# Reading an interface: a minibinder for a BLUF domain protein

The starting design is a 93-residue minibinder that lays its first two helices against a BLUF domain-containing protein from Pseudotabrizicola.

Target sequence: MFHHLAYTSAAPEPLCPDRLADLLEVSVRNNTRDGITGVMLYHDQSFFQVLEGERCAVERCYMRILGDTRHVGVLRLWNQPVDERVFSHWAMGYAGPDPLYGYKGPAQDCLTRLLRLAGGSAANEPVALALTRQMYNRFRFGMMRYGGPILT

Starting binder: SEERKKELKELLKKLLEVIIEAAYINPKAAEIAVDAVQLAYENLHGNEESKEELVEKLEELIEEAEEFEELKEQAEDLKEFKEKLKKKVEEKR

Computed backbone of the complex, before any changes:
Amino acid sequence: MFHHLAYTSAAPEPLCPDRLADLLEVSVRNNTRDGITGVMLYHDQSFFQVLEGERCAVERCYMRILGDTRHVGVLRLWNQPVDERVFSHWAMGYAGPDPLYGYKGPAQDCLTRLLRLAGGSAANEPVALALTRQMYNRFRFGMMRYGGPILT
Amino acid sequence: SEERKKELKELLKKLLEVIIEAAYINPKAAEIAVDAVQLAYENLHGNEESKEELVEKLEELIEEAEEFEELKEQAEDLKEFKEKLKKKVEEKR
């Protein structure tokens, strides 16, 4: 039995591509050590992330995120068991939408594969994947800022 | 029953939008929406006995969302889904 934990947060300052790449490299290293897979989105100081793995490992990773000064305004959106890994290809997949120009580090650009996994069939789609797709669209269209919805 | 599945899939999509929007405005509403997603997901995957519980959870969510101007449009959309499900529960009785 695996666990999905999805959350939003904000970077206290805008991240240039190099700083975002450094964060992704740390995330890949930590997740590989801890048996965690997942994906990350970033746009305009907003993060969205899904953590996938054993419950205790996911919860410990989340507790470290709560104490990490690179993340503020952490808000959990989903925290439920799941039968099978969905993000098994990535210790940390990165799906944008902000580009990582020239990045050659260990985090993988996963947008195309992620969109293929998300498909159109909600009947078999895990909730964390559906949340990721919805959040990607909100990030891409500028409907999220500082880890929260832009309300107008 | 493919029409029922389509309605539940649209409800799931709506409930995920509610989780995202409510999380910063009314965390209690977001938590109720999480429960509703679980019930809708179970109903979609064969646990149809949870349908009455889903209707009750939607009523609770709508009440919480209506108290916040920022969530009133979501509450109105949810009322349509609730009434469709409520009719089907009543038809089985």
């Amino acid at each position: 039995m695996f666990h999905h934990l999805a959350y939003t947060s904000a970077a206290p300052e805008p991240l240039c591509p190099d700083r975002l790449a450094d964060l992704l490299e740390v995330s890949v290293r930590n997740n590989t050590r801890d048996g965690i897979t997942g994906v990350m989105l970033y746009h305009d100081q907003s993060f969205f992330q899904v953590l996938e793995g054993e419950r205790c490992a996911v919860e410990r990773c989340y507790m470290r995120i709560l104490g990490d000064t690179r993340h503020v305004g952490v808000l959990r959106l989903w925290n439920q068991p799941v039968d099978e890994r969905v993000f098994s290809h990535w210790a940390m997949g990165y799906a944008g939408p902000d580009p990582l120009y020239g990045y050659k580090g260990p985090a993988q650009d996963c947008l195309t594969r992620l969109l293929r996994l998300a498909g159109g069939s909600a009947a078999n789609e895990p909730v964390a994947l559906a949340l990721t797709r919805q959040m990607y669209n909100r990030f891409r269209f500028g409907m999220m800022r500082y880890g929260g919805p832009i309300l107008t | 029953s493919e029409e029922r599945k389509k309605e539940l899939k649209e409800l799931l999509k709506k409930l995920l939008e509610v989780i995202i929007e409510a999380a910063y405005i009314n965390p209690k509403a977001a938590e109720i929406a999480v429960d509703a997603v679980q019930l809708a997901y179970e109903n979609l995957h064969g646990n149809e006995e949870s349908k009455e519980e889903l209707v009750e959870k939607l009523e609770e969510l709508i009440e919480e969302a209506e108290e916040f101007e920022e969530l009133k449009e979501q509450a109105e959309d949810l009322k349509e889904f609730k009434e469709k499900l409520k009719k089907k529960v009543e038809e089985k009785r």

Binder helix 1 runs across the target's Leu131, Met135 and Arg138, while helix 2 meets its strand residues Trp78 and Gln80. All structures and binding outcomes here are computed predictions, not measurements.

Each step mutates the binder and is compared with the reference, the best design so far. Mutations carry forward only when their variant becomes the reference.

## Step 1: E21W + Q38H

Q: Glu21 in helix 1 forms a salt bridge with target Arg138, and Gln38 in helix 2 hydrogen-bonds to target Gln80. Is E21W + Q38H predicted to bind more strongly than the reference?

A: No, more weakly. The model cannot place the variant reliably. Losing the charge pairing may matter, but either mutation could be responsible.

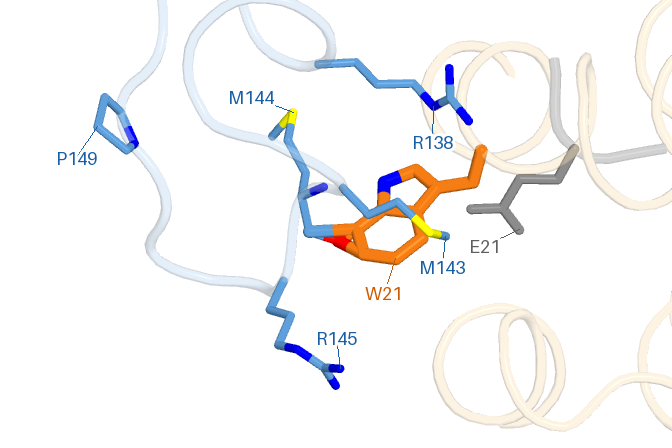
E21W near target Arg138 and Met144, with the old side chain gray, the new one orange and target residues blue. Each close-up shows one of several predicted models, with close polar atoms joined by dashes; some don't hold up in repeat predictions, and the text doesn't count them.

## Step 2: V37L

Q: Val37 in helix 2 rests against target Trp78 and Val127. Is V37L worth pursuing for binding?

A: No, it is predicted to bind worse. No dependable pose emerges. The longer leucine may not fit this arrangement of the helices.

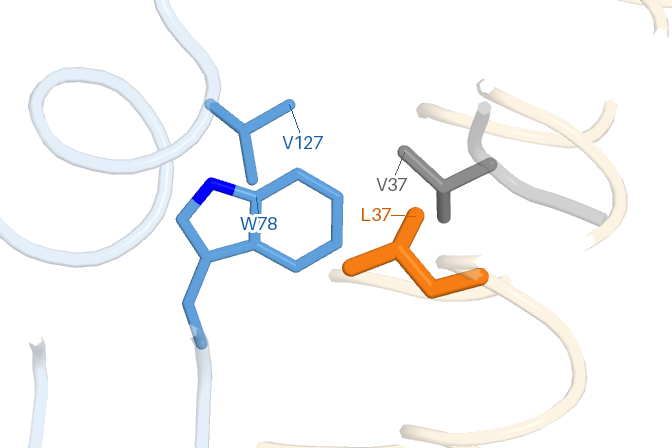
V37L beside target Trp78 and Val127.

## Step 3: L16E + Y24F

Q: In helix 1, Leu16 contacts target Ala130 and Leu131, while Tyr24 hydrogen-bonds to target Thr8 and the backbones of Gly73 and Gly147. Does L16E + Y24F leave binding better or worse?

A: Worse, by prediction, with an uncertain pose. Glutamate brings charge to a hydrophobic patch and phenylalanine lacks the hydroxyl, but their effects cannot be separated.

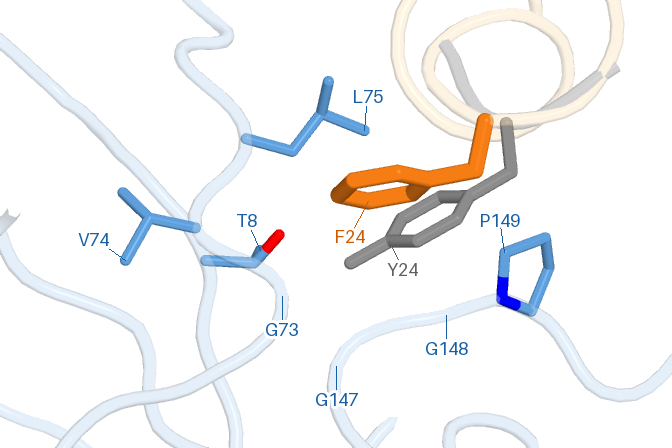
Y24F near target Thr8, Gly73 and Gly147, with the variant overlaid on the reference pose.

## Step 4: A23L + V37L

Q: Ala23 in helix 1 touches target Leu75, and Val37 meets target Trp78 and Val127. What would you expect A23L + V37L to do to binding, if anything?

A: Probably strengthen it, and this becomes the reference. Leu23 grazes target Thr8, Leu75, Leu77 and Met135, while Leu37 keeps Trp78. The binder shifts: Glu31, Val34 and Tyr41 gain contacts with the target's strands, and helix 1 loses its hydrogen bond to target Gln134. Since V37L alone fares worse, A23L appears to make the difference, perhaps by reseating the helices.

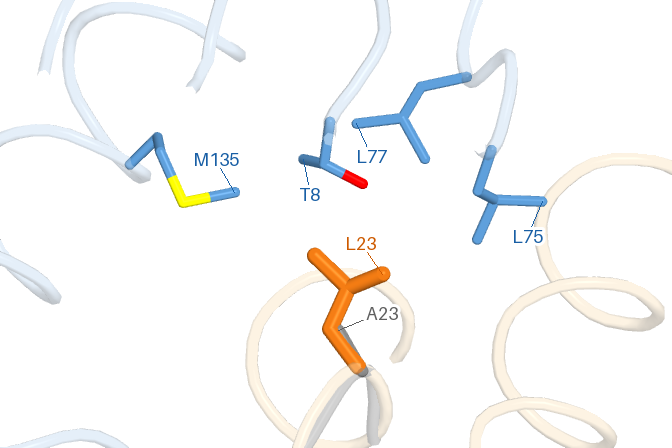
A23L among target Thr8, Leu75, Leu77 and Met135, with the earlier binder overlaid on the new pose.

## Step 5: I19L + L37Y

Q: Ile19 in helix 1 brushes target Leu77, and Leu37 lies against target Trp78. Is I19L + L37Y a stronger predicted binder?

A: No, weaker. Its placement is unreliable. Tyrosine may be too bulky beside Trp78, though I19L could contribute.

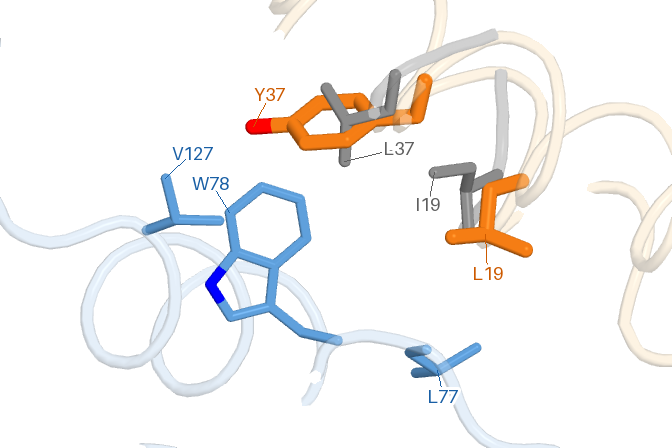
L37Y and I19L near target Leu77, Trp78 and Val127.

## Step 6: E21W + L37I

Q: Glu21 now only skims target Arg138, and Leu37 contacts target Trp78. Is E21W + L37I worth pursuing?

A: No, modelled binding is worse. Trp21 reaches target Met143 and Met144, Ile37 keeps Trp78, and binder Ile19 settles against target Leu77. These contacts do not explain the decline.

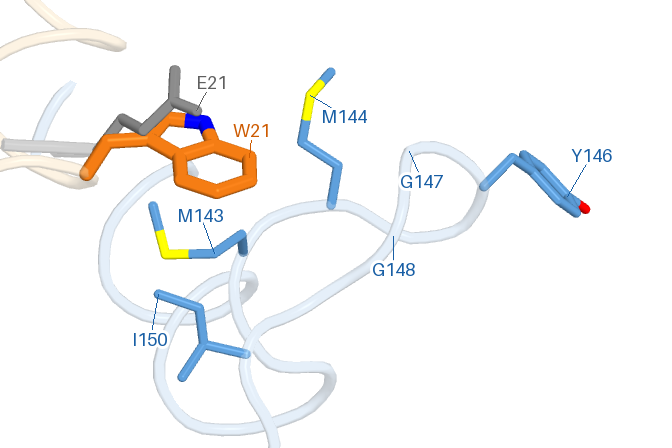
E21W near target Met143 and Met144.

## Step 7: E31Y + Q38W

Q: In helix 2, Glu31 leans on target Leu75, and Gln38 lightly contacts target Trp78 and Gln80. Tell me whether E31Y + Q38W makes binding better or worse.

A: Far worse, in the prediction. No trustworthy pose is found, perhaps because the large rings crowd the target's strands.

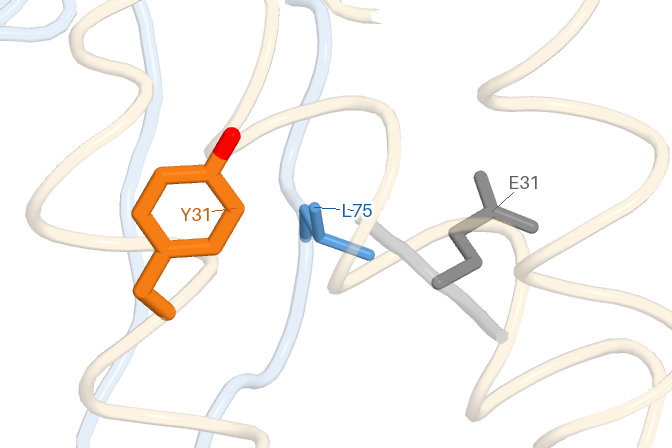
E31Y beside target Leu75, with the variant overlaid on the reference pose.

## Step 8: I20Y + L23D

Q: In helix 1, Ile20 sits against target Arg138, and Leu23 grazes target Thr8, Leu75, Leu77 and Met135. What should I20Y + L23D do to binding?

A: Probably weaken it greatly. The model settles on no clear pose. Burying aspartate among mostly hydrophobic residues is likely costly, and tyrosine may add crowding.

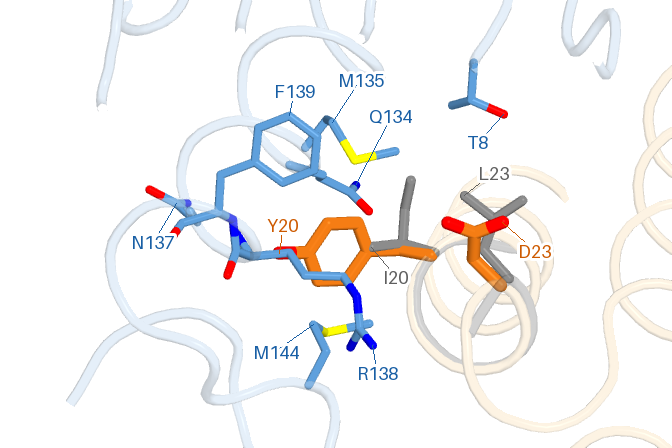
I20Y and L23D near target Thr8, Met135 and Arg138, with the variant overlaid on the reference pose.

## Step 9: Y24E

Q: Tyr24 in helix 1 now lies along target Arg138. Is Y24E predicted to be the stronger binder?

A: No, it is weaker. Glu24 makes only glancing contact with target Ser46, Arg138 and Met143. A charge opposite to arginine's apparently cannot replace the ring's broad surface.

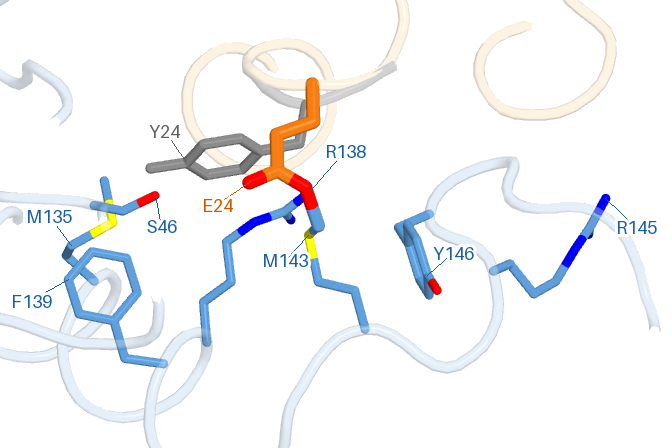
Y24E near target Ser46, Arg138 and Met143.

## Step 10: P27R

Q: Pro27, at the start of helix 2, has no consistent contact with the target. Is P27R worth pursuing?

A: Yes, it is predicted to bind far better and becomes the reference. Arg27 hydrogen-bonds to the backbone of target loop residues Gly73 and Val74. Its length and hydrogen-bond donors likely let it reach carbonyls that proline cannot engage.

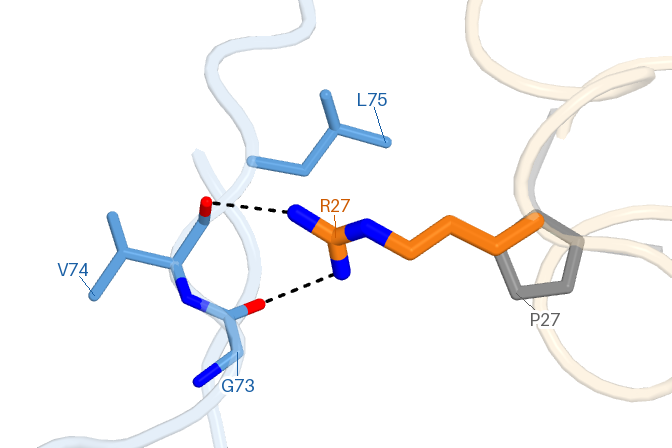
P27R beside target Gly73, Val74 and Leu75.

## Step 11: I20W + Y41L

Q: Ile20 contacts target Met135 and Arg138, while Tyr41 in helix 2 covers target Trp78, Gln80 and Val127. Does I20W + Y41L leave binding better or worse?

A: Worse, as modelled. Trp20 additionally reaches target Thr8, Ser46 and Phe139, while Leu41 loses Val127. The binder shifts, pulling its Tyr24 off target Arg138 and Met144 and breaking its Arg27 bond to target Gly73. The added bulk may displace more useful contacts, though Y41L could share the blame.

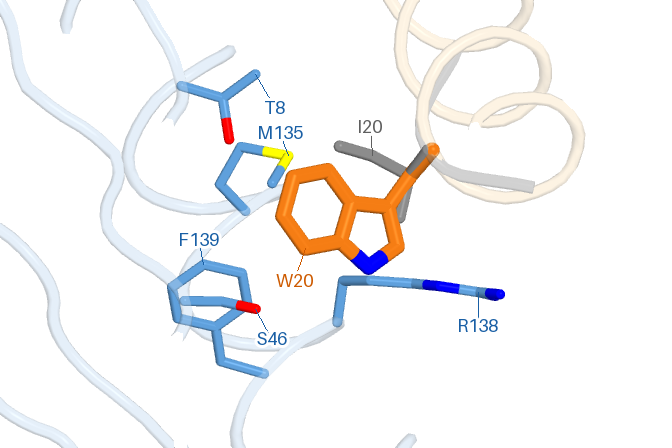
I20W among target Thr8, Met135, Arg138 and Phe139, with the earlier binder overlaid on the new pose.

## Step 12: E21Y + R27Y

Q: Glu21 skims target Arg138, and Arg27 bonds to the backbone of target Gly73 and Val74. How would you expect E21Y + R27Y to affect binding?

A: It probably weakens it sharply. The pose becomes uncertain. Losing arginine's hydrogen bonds is a plausible cause, although the mutations are not tested apart.

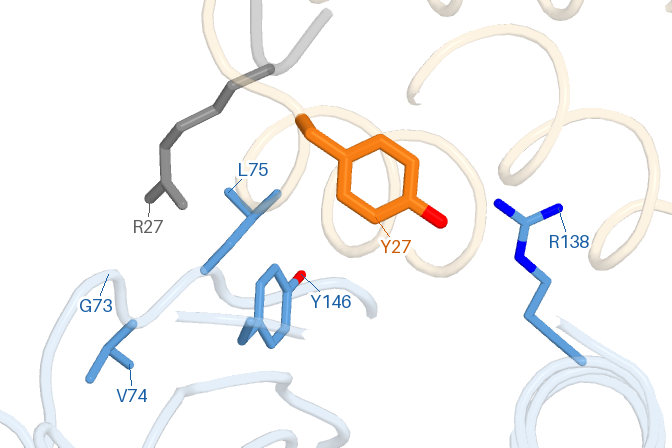
R27Y near target Gly73, Val74 and Leu75, with the variant overlaid on the reference pose.

## Step 13: L23I + Y24H

Q: Leu23 brushes target Thr8, Leu75, Leu77 and Met135, while Tyr24 rests on target Arg138 and Met144. Is L23I + Y24H a stronger predicted binder?

A: No, far weaker. Ile23 no longer reaches Leu77, and His24 merely grazes target Ser46. The smaller, more polar ring may cover the site poorly, and isoleucine's branching may also hurt.

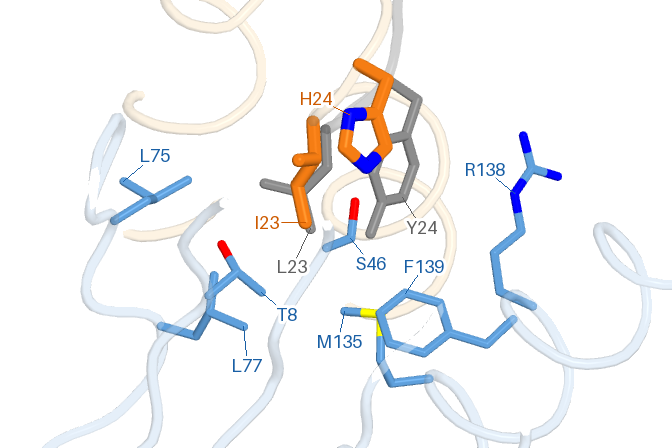
Y24H and L23I near target Ser46, Leu75, Met135 and Arg138.

## Step 14: I20V + Y24F

Q: Ile20 meets target Met135 and Arg138, and Tyr24 meets target Arg138 and Met144. Is I20V + Y24F worth pursuing?

A: Yes, computed binding improves, making this the reference. Val20 adds target Gln134, and Phe24 nestles among target Arg138, Phe139, Pro149 and Ile150. Binder Leu23 now presses against target Met135 and Ile150. Trimming both side chains may allow a closer hydrophobic fit, but neither earns the credit alone. Y24F also appears in step 3, with a different partner mutation and starting pose.

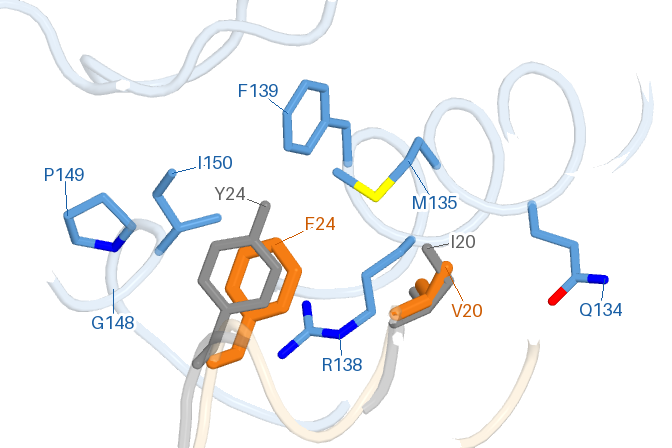
Y24F and I20V among target Met135, Arg138, Phe139, Pro149 and Ile150.

## Step 15: R27N + Y41R

Q: Arg27 now bonds to the backbone of target Gly73 and Leu151 and touches target Leu75 and Thr152. Tyr41 covers target Trp78 and Gln80. Tell me whether R27N + Y41R makes binding better or worse.

A: Much worse, by prediction. Asn27 retains only Leu75, and Arg41 trades Gln80 for target Val127. The binder shifts, taking its Leu23 off target Met135 and Ile150. Asparagine seems too short to bridge the loops, though Y41R may contribute.

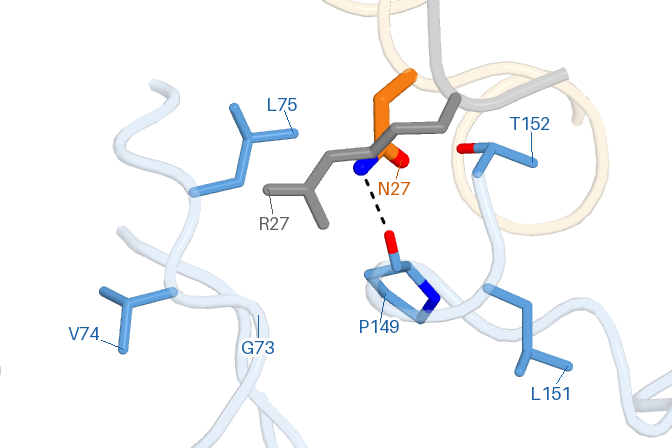
R27N near target Gly73, Leu75, Leu151 and Thr152.

## Step 16: I19L + R27M

Q: Ile19 lightly touches target Leu77, and Arg27 links the backbones of target Gly73 and Leu151. What would you expect from I19L + R27M?

A: Probably weaker binding. Leu19 sits more firmly on Leu77, but Met27 only skims target Leu75 and Thr152, and binder Leu23 loses its backbone bond to target Leu151. Methionine is long but cannot donate side-chain hydrogen bonds, suggesting that reach alone is insufficient.

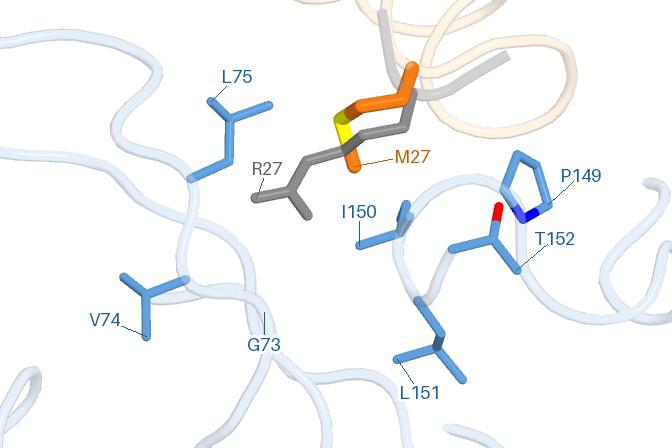
R27M near target Gly73, Leu75, Leu151 and Thr152.

## Step 17: L23P + R27Y

Q: Leu23 contacts target Met135 and Ile150 and bonds backbone to backbone with target Leu151. Arg27 bonds to target Gly73 and Leu151. Is L23P + R27Y predicted to bind more strongly?

A: No, far more weakly. Both new residues contact only target Leu75, and binder Phe24 leaves target Phe139 and Ile150. Proline may distort helix 1, while tyrosine fails to reproduce arginine's bonds.

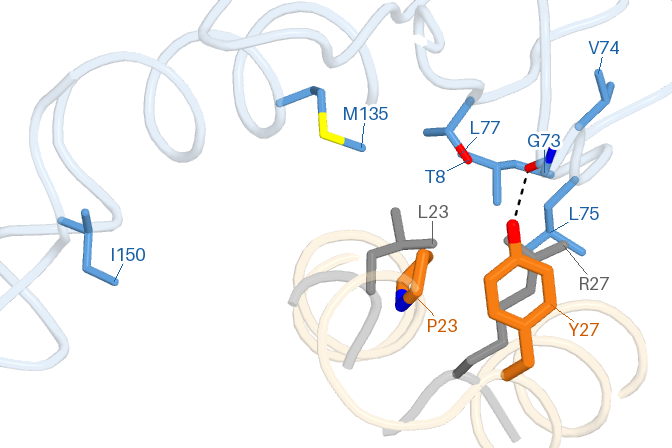
R27Y and L23P near target Gly73, Leu75, Met135 and Ile150.

## Step 18: A30V + Y41L

Q: In helix 2, Ala30 grazes target Leu75, and Tyr41 lies over target Trp78 and Gln80. Is A30V + Y41L worth pursuing?

A: No, predicted binding is far worse. The binder adopts a different pose, where neither new residue holds a lasting target contact. Valine may crowd Leu75, or helix 2 may need the tyrosine ring for support.

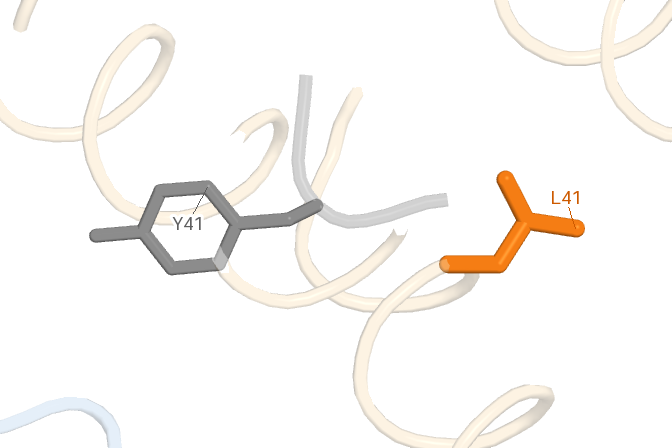
Y41L with the earlier binder overlaid on the new pose and no target residue near enough to draw.

## What this target wants from a binder

The best design comes from step 14 and carries I20V + A23L + Y24F + P27R + V37L. Its modelled interface is confident, and its predicted binding is far better than the start's.

Final binder: SEERKKELKELLKKLLEVIVEALFINRKAAEIAVDALQLAYENLHGNEESKEELVEKLEELIEEAEEFEELKEQAEDLKEFKEKLKKKVEEKR

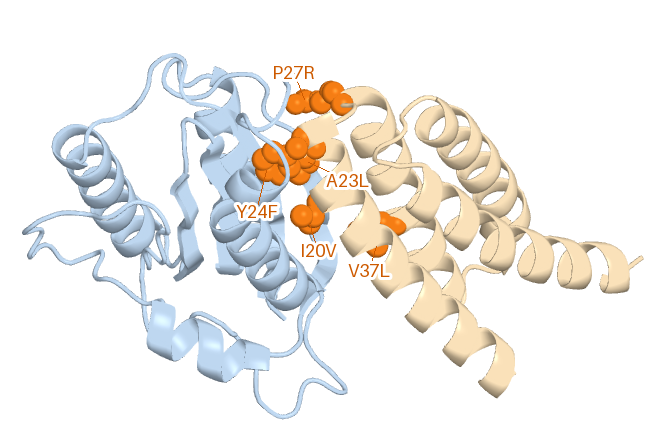
The final complex, with the target pale blue, the binder pale orange and the mutated side chains as orange spheres.

The predictions favor a closely fitted hydrophobic face on binder helix 1. Leu16 meets target Val127 and Leu131, compact Val20 and Leu23 meet target Met135, and aromatic Phe24 lies among target Arg138, Phe139, Pro149 and Ile150. Alongside, binder Glu21 forms a salt bridge with Arg138.

On helix 2, they favor a long hydrogen-bond donor at position 27, where arginine gives the clearest single-mutation gain and ends up linking the backbones of target Gly73 and Leu151. Binder Glu31, Val34, Leu37 and Tyr41 cover the target's strands from Leu75 to Gln80, with Leu37 favored only in the company of Leu23.

The modelled results argue against acidic residues at binder positions 16, 23 and 24, proline at 23, large rings at 20, 21, 31, 37 and 38, and replacing Arg27 or Tyr41. Most of these cautions come from paired mutations, so they are less certain for any one position.